Q: An aspartate in a target loop, met by both a lysine and a tyrosine of the antibody, marks this site. The target is an NAD(P)H-binding protein from Cyanophyceae, possibly one domain of it, and the binder is an antibody Fv.

Target: MSIPCHVLVTGATGRTGSIVVQKLQQRPEQFTVRGFARSEQKVQDLFGTTDGFYFGDIRDSQSLEGAIAGCDALVILT

Starting design: VH: QVQLQQSGTELVMPGASVKMSCKASGYSPKFPYDHWVKQRPGQGLEWIGSISAFDGETSHNEKFKGKATLTVDESSSTAYMQLSSLTSEDSAVYFCSRQLGITWYLQYWGQGTSVTVSS VL: DIVLTQSPAILSVSPGERVSFSCRASQNIGNLLHWYQQRTNESPRLIIKYATESMSGIPSRFSGSGSGTDFTLSINSVESEDIADYYCQQSRSRRYTFGGGTKLELK

Modelled complex:
């Protein structure tokens, strides 16, 4: 596979979500990673940037719609 | 903003080792990667390797395996690179750079450390 | 490792001219190609991320285009402050690589 798998990780500011994001980022030949989270401030505090993140509530399909565009896989964490 | 301050100029003998530092100040997020880049006088940029500040995992340009050893000290927000068995080919400016979050680019750069290996 | 070939080695232009920098990758790297500016005796500065996205504070005269293997950095009206070396860099692999660079100079 010459193009990486594009992965969206929900709950990206949670303990499990942030670790999943970190482990995927260590494998850039295989994955790109995009985060979905509720709080921009938490993302800024934890990661130092909001680049690569979408914001909303996973229970609202409209807020998730833009985040999943172009993704090949979804890791759902609550 | 993250600011990266590198250690000062080194003048060293062939065969010796040198250890340089890159200290981050200001806002310090949880998951940075610290990268090291070599630039010989009048030449381009050459990636040496990187280290995860979270778990210490490293990646190296094959050319620099055995030459460069990368470490971090989380308590002082300082990354280190040690160059061993120095030759004139190691005379260069060495930059550190910090990659943040889930990004894939080198956003923050130190001012560089100049190393001169005397003959 | 992924080889990035930049051309030409030197661009000589007059102020106000449009200039283009080429970067070609040895394999498909998607959009994981970033551009850096380095003025004499300075550290590199990231100017374009992900092939096309300008960093905050970068003048609008700078733009990036391309994907896959062929990438272009453009300055639509060169100014004297743009005199620098320009590098492309890929992050498709854990082993990052830089292109050889292109020097921009004024006639």

How do they meet?

A: All structures and binding effects here are computational predictions, with no experimental measurements behind them. Numbering is sequential along each chain; binder residues are marked heavy or light, and the rest are the target's.

That aspartate, D51, forms a salt bridge with light K49 and a hydrogen bond with heavy Y105. Heavy CDR-H3 also lies against V33 and F53, the other heavy loops cover the helical stretches around Q22 and L46, and light CDR-L3 reaches P4 and E29.

Q: What does heavy W104R do in CDR-H3?

A: Computed binding goes up sharply. Tryptophan rests against Q25 and P28; arginine keeps the P28 contact and donates hydrogen bonds to the target backbone at P28 and F31. Its flexible reach and polar tip probably suit these carbonyls. This becomes the working design.

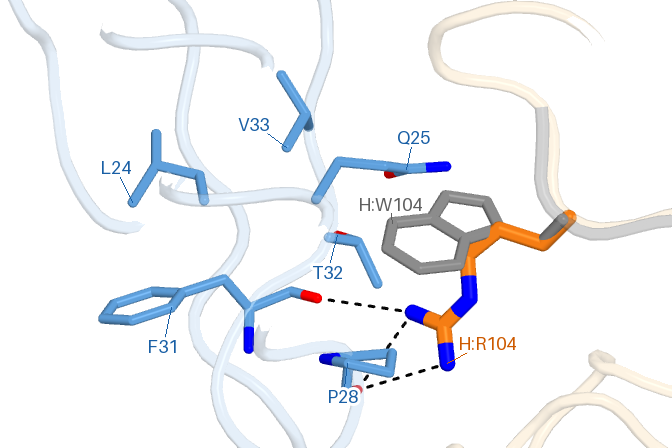
Heavy W104R near target Q25, P28 and F31, with the old side chain gray, the new one orange and target residues blue. Throughout, dashed lines are the polar contacts of just the one model drawn; only those that persist from model to model count as bonds in the text.

Q: And heavy L100N, in the same loop?

A: It ranks far worse, so leucine stays. Leucine lies against G48 in a target loop. The asparagine design cannot be placed reliably, leaving no new contacts to explain the loss.

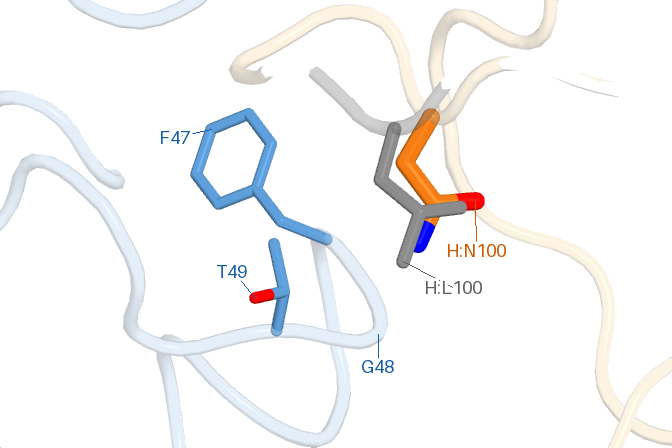
Heavy L100N beside target F47, G48 and T49.

Q: What about heavy Y105F?

A: The modelled interface deteriorates, and tyrosine is kept. Phenylalanine still touches D51 but lacks the hydroxyl that hydrogen-bonds to it, which is the likely cost. Heavy F31 also loses contact with S18.

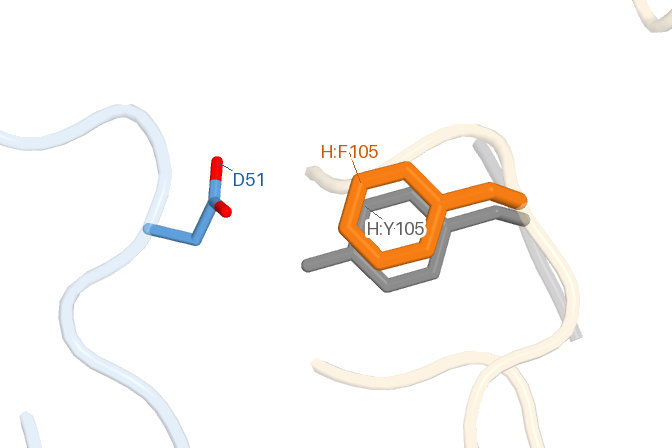
Heavy Y105F beside target D51.

Q: How does heavy L100I fare together with light Q27Y?

A: Computed binding goes down steeply, and neither is kept. Isoleucine retains the G48 contact, and the CDR-L1 tyrosine rests on M1, which glutamine only grazed. Elsewhere, hydrogen bonds from heavy T103 to Q25 and light R92 to E29 disappear. Those losses may matter, but neither replacement can be blamed separately.

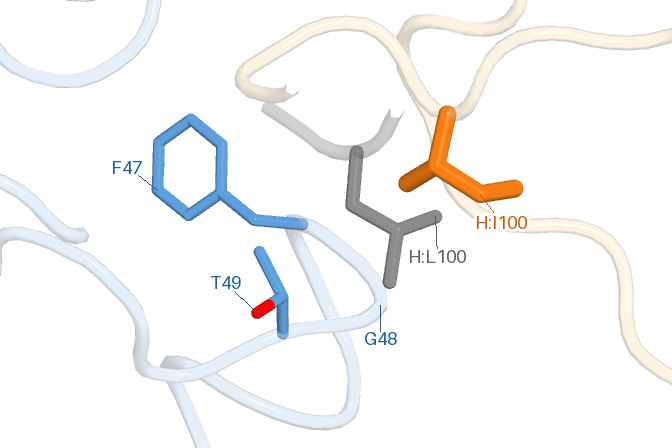
Heavy L100I with target F47, G48 and T49.

Q: What happens with heavy Y33N in CDR-H1?

A: It is predicted to be tolerated, without displacing the working design. The ring's contact with Q25 gives way to a faint touch on Q26. Heavy S52 gains a hydrogen bond to Q26 while heavy Y27 loses its bonds to the Q44 and D45 backbone, so gains and losses may offset.

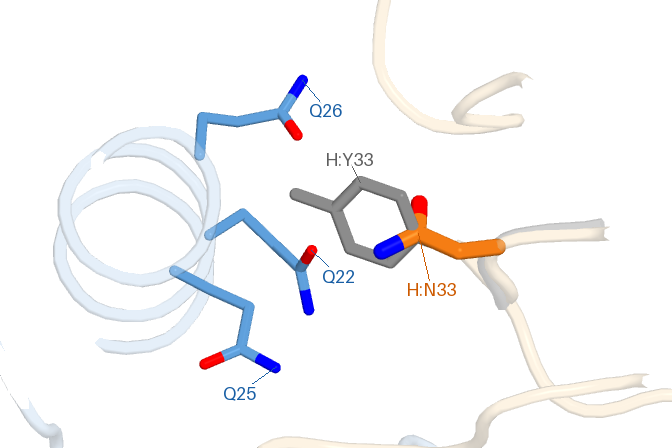
Heavy Y33N facing target Q22, Q25 and Q26.

Q: And light R92P in CDR-L3?

A: That design ranks worse and is set aside. Arginine contacts M1, P4 and E29 and hydrogen-bonds to the backbone of S2 and E29. Proline merely brushes P28 and E29; having neither the reach nor a hydrogen-bond donor probably costs it the hold on the target's N-terminus.

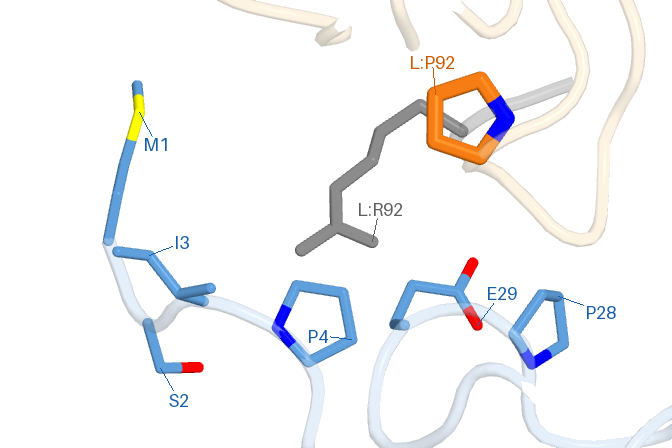
Light R92P among target M1, S2, P4, P28 and E29.

Q: Suppose heavy G101F comes with light S93D?

A: Computed binding stays about level, and the pair is not adopted. In CDR-H3, phenylalanine turns glycine's marginal contacts into packing against S18, V21, Q22, F47 and F53. In CDR-L3, aspartate loses serine's hydrogen bond to E29 and brings a like charge near it. One replacement could be offsetting the other, though neither is isolated.

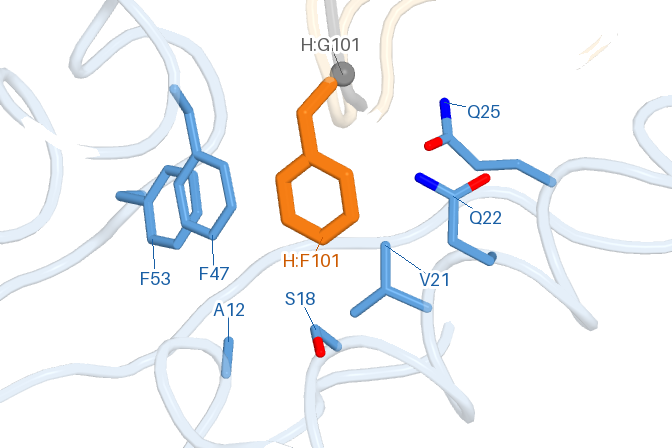
Heavy G101F among target S18, V21, Q22, F47 and F53.

Q: What does light R92W do?

A: The modelled interface deteriorates badly, so arginine remains. Tryptophan touches E29 but gives up M1, P4 and the backbone hydrogen bonds. Taken with proline, this suggests that the position needs a long hydrogen-bond donor, for which bulk is no substitute.

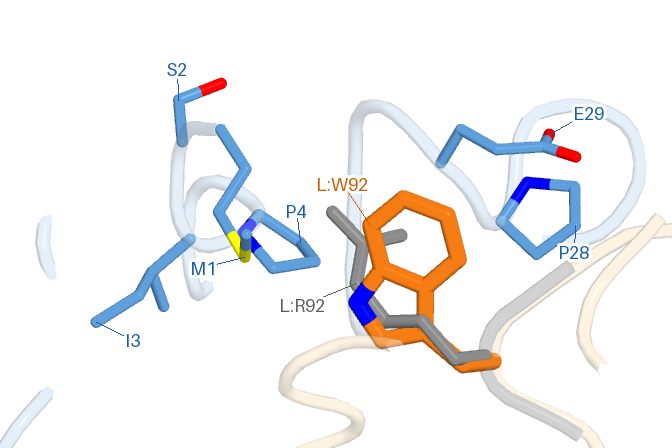
Light R92W near target M1, S2, P4 and E29.

Q: How about heavy L100V?

A: It ranks about the same, and leucine is retained. Valine contacts T49 in place of G48, so a shorter hydrophobic side chain apparently serves along this loop. Since valine branches as isoleucine does, branching alone is unlikely to explain the earlier paired loss.

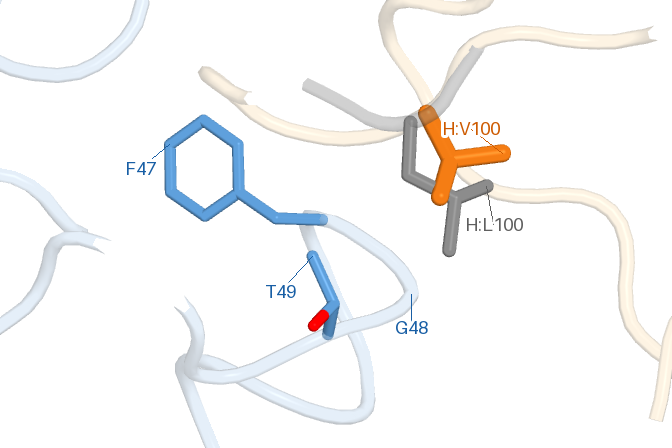
Heavy L100V alongside target F47, G48 and T49.

Q: What comes of heavy P32Y with light R95Y?

A: The pair is predicted to be advantageous, and both enter the working design. Heavy position 32, in CDR-H1, has no lasting target contact before or after; light position 95, in CDR-L3, goes from none to grazing E29.

The gains appear next door: heavy F31 adds a backbone hydrogen bond with L46, and heavy Y33 packs against and bonds to Q22. Some contacts go, including the bond from heavy R104 to P28. An indirect effect on loop shape is plausible, but neither replacement can take sole credit.

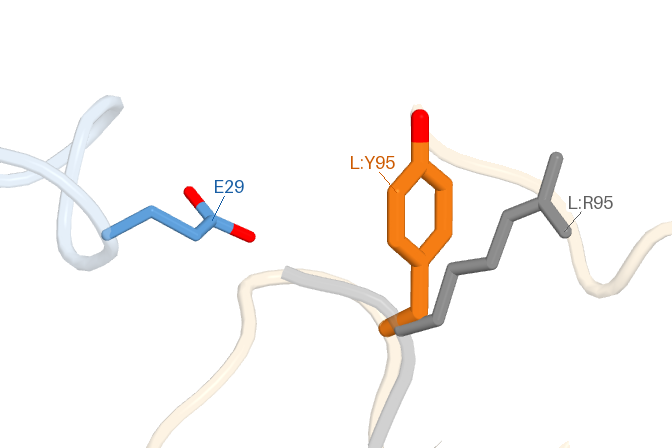
Light R95Y beside target E29.

Q: And heavy I102F with light Y50F?

A: Computed binding goes down a long way, and both are dropped. Isoleucine, in CDR-H3, sits against V33, R34, G52 and F53, a patch formed mostly by strands. Phenylalanine trades V33 and R34 for V21 and Q25, while neighbouring heavy T103 loses its hold on Q25 and D51. Light position 50, in CDR-L2, only skims D51 either way. The larger ring may displace the heavy loop, though the light replacement could contribute.

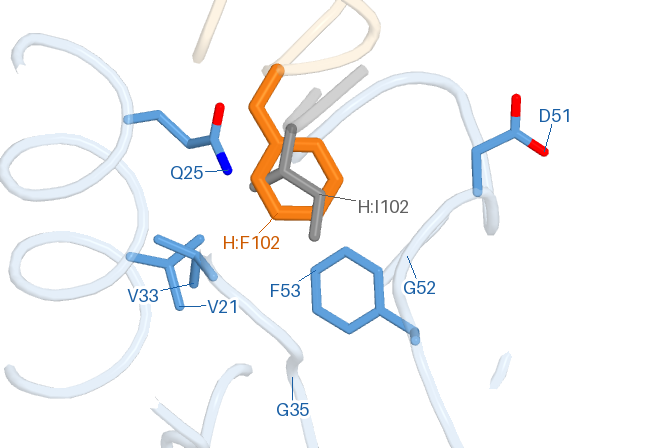
Heavy I102F among target V21, Q25, V33, G52 and F53.

Q: What about heavy Y33R?

A: The ranking hardly moves, and tyrosine stays. Its hydrogen bond to Q22 and packing along Q22, Q25 and Q26 vanish, and arginine finds no stable partner. New contacts from heavy F54, I102 and R104 may compensate. As with asparagine, the ring looks dispensable.

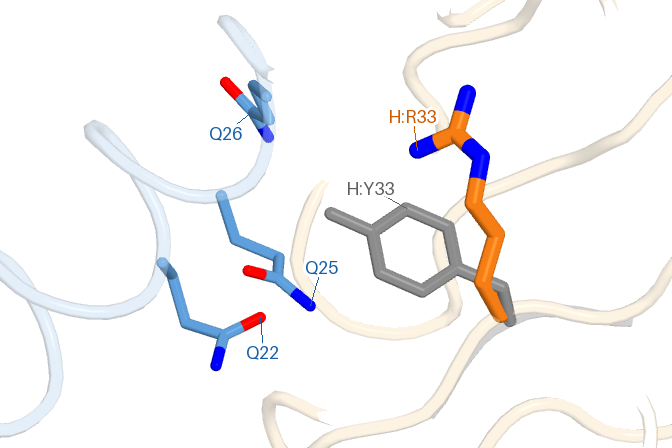
Heavy Y33R near target Q22, Q25 and Q26.

Q: How do heavy E57D and heavy I102L do together?

A: They are predicted to be tolerated, but are not carried forward. The CDR-H2 aspartate settles against Q26, which glutamate scarcely reached. Leucine keeps V33 and F53, exchanges R34 and G52 for V21 and Q25, and bonds to Q25 through its backbone. An aliphatic side chain of the same size seems to preserve the hydrophobic fit.

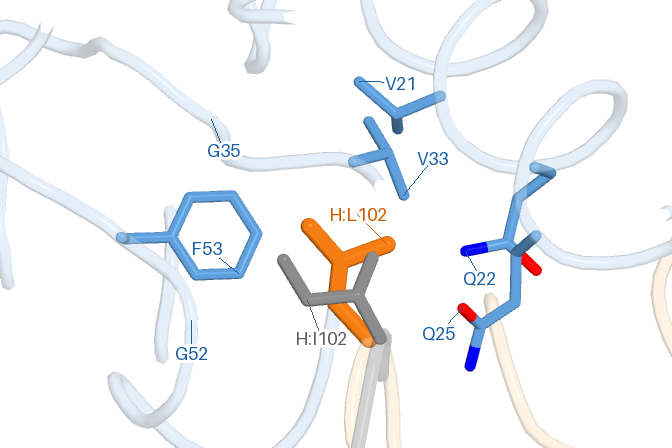
Heavy I102L among target V21, Q25, V33 and F53.

Q: And heavy L100H?

A: Computed binding is essentially unchanged, as is the working design's leucine. Histidine maintains the G48 contact and adds a hydrogen bond to its backbone, with no clear benefit. Polarity alone therefore seems not to explain the asparagine result.

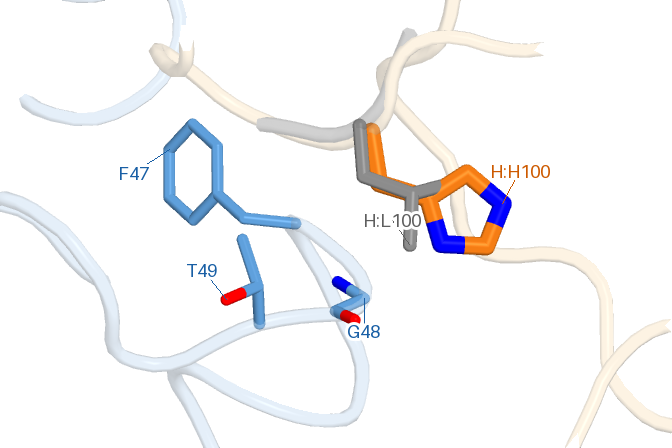
Heavy L100H next to target F47, G48 and T49.

Q: What follows from heavy G101Q with heavy I102T?

A: The pair is predicted to be severely damaging and is discarded. Beforehand, glycine makes a backbone hydrogen bond with F47 and isoleucine covers the V33 and F53 patch; afterwards, no dependable binding arrangement emerges. Polar side chains may suit this hydrophobic surface poorly, but their separate effects are unknown.

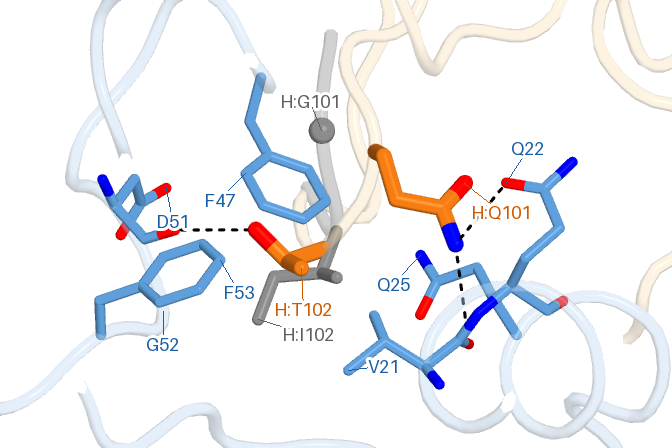
Heavy G101Q and heavy I102T near target V21, Q25, F47 and F53.

Q: What does heavy D55S do in CDR-H2?

A: The modelled interface holds roughly steady, and aspartate stays. Its salt bridge with K23 is exchanged for a serine hydrogen bond to Q26 on the same helix, suggesting that the charge pair is not essential.

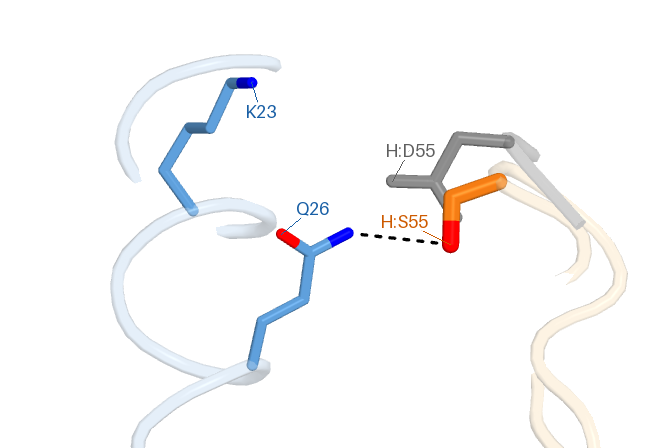
Heavy D55S beside target K23 and Q26.

Q: And heavy G101Y?

A: It ranks far worse, so glycine is kept. Tyrosine packs against S18, V21, F47 and F53 and bonds to the A12 backbone, but glycine's backbone bond with F47 goes, as does the bond from heavy Y33 to Q22. Phenylalanine was tolerated in an earlier paired design, so bulk alone is a doubtful cause. Accommodating the hydroxyl may be costly; the contacts do not settle it.

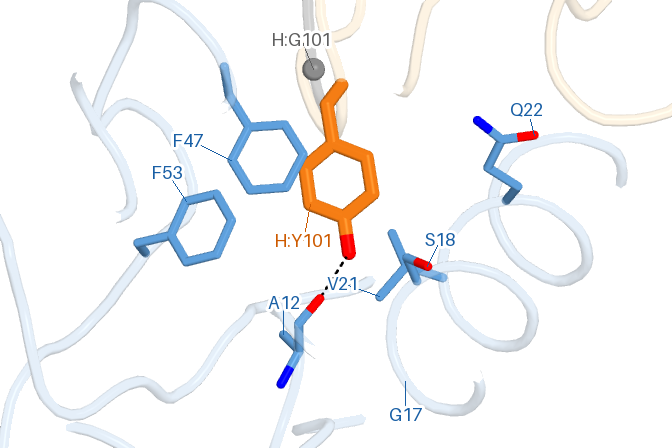
Heavy G101Y among target A12, S18, V21, F47 and F53.

Q: Which design comes out best overall?

A: The one carrying heavy W104R, heavy P32Y and light R95Y. It ranks far better than the start, and its interface is predicted with confidence.

Final design: VH: QVQLQQSGTELVMPGASVKMSCKASGYSPKFYYDHWVKQRPGQGLEWIGSISAFDGETSHNEKFKGKATLTVDESSSTAYMQLSSLTSEDSAVYFCSRQLGITRYLQYWGQGTSVTVSS VL: DIVLTQSPAILSVSPGERVSFSCRASQNIGNLLHWYQQRTNESPRLIIKYATESMSGIPSRFSGSGSGTDFTLSINSVESEDIADYYCQQSRSRYYTFGGGTKLELK

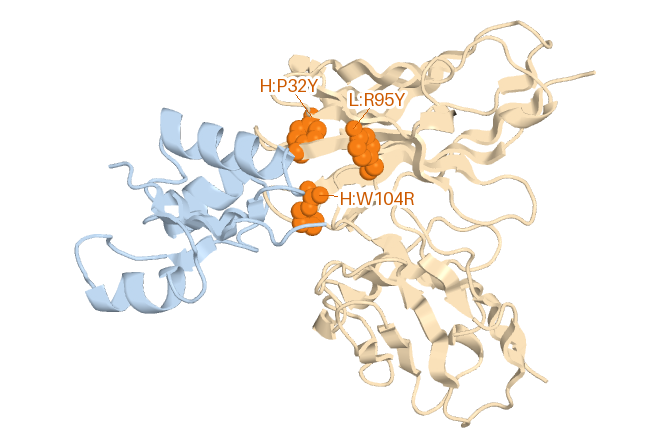
The whole final complex, with the target pale blue, the binder pale orange and the side chains of heavy W104R, heavy P32Y and light R95Y as orange spheres.

Q: What does this target want from a binder?

A: The predictions favor long hydrogen-bond donors near the P28 loop and the N-terminus, namely arginine at heavy 104 and light 92. They favor a tyrosine hydroxyl at heavy 105 for D51, alongside light K49, and a medium-sized aliphatic side chain at heavy 102 against V33 and F53. Glycine is the safest choice at heavy 101, and tyrosines at heavy 32 and light 95 help when introduced together.

Heavy 33 and 55 are more permissive, and heavy 100 accepts leucine, valine or histidine. The predictions argue against heavy L100N, heavy G101Y, heavy Y105F, and proline or tryptophan at light 92. They also disfavor heavy L100I with light Q27Y, and phenylalanine or threonine at heavy 102, though those losses appear only in paired designs.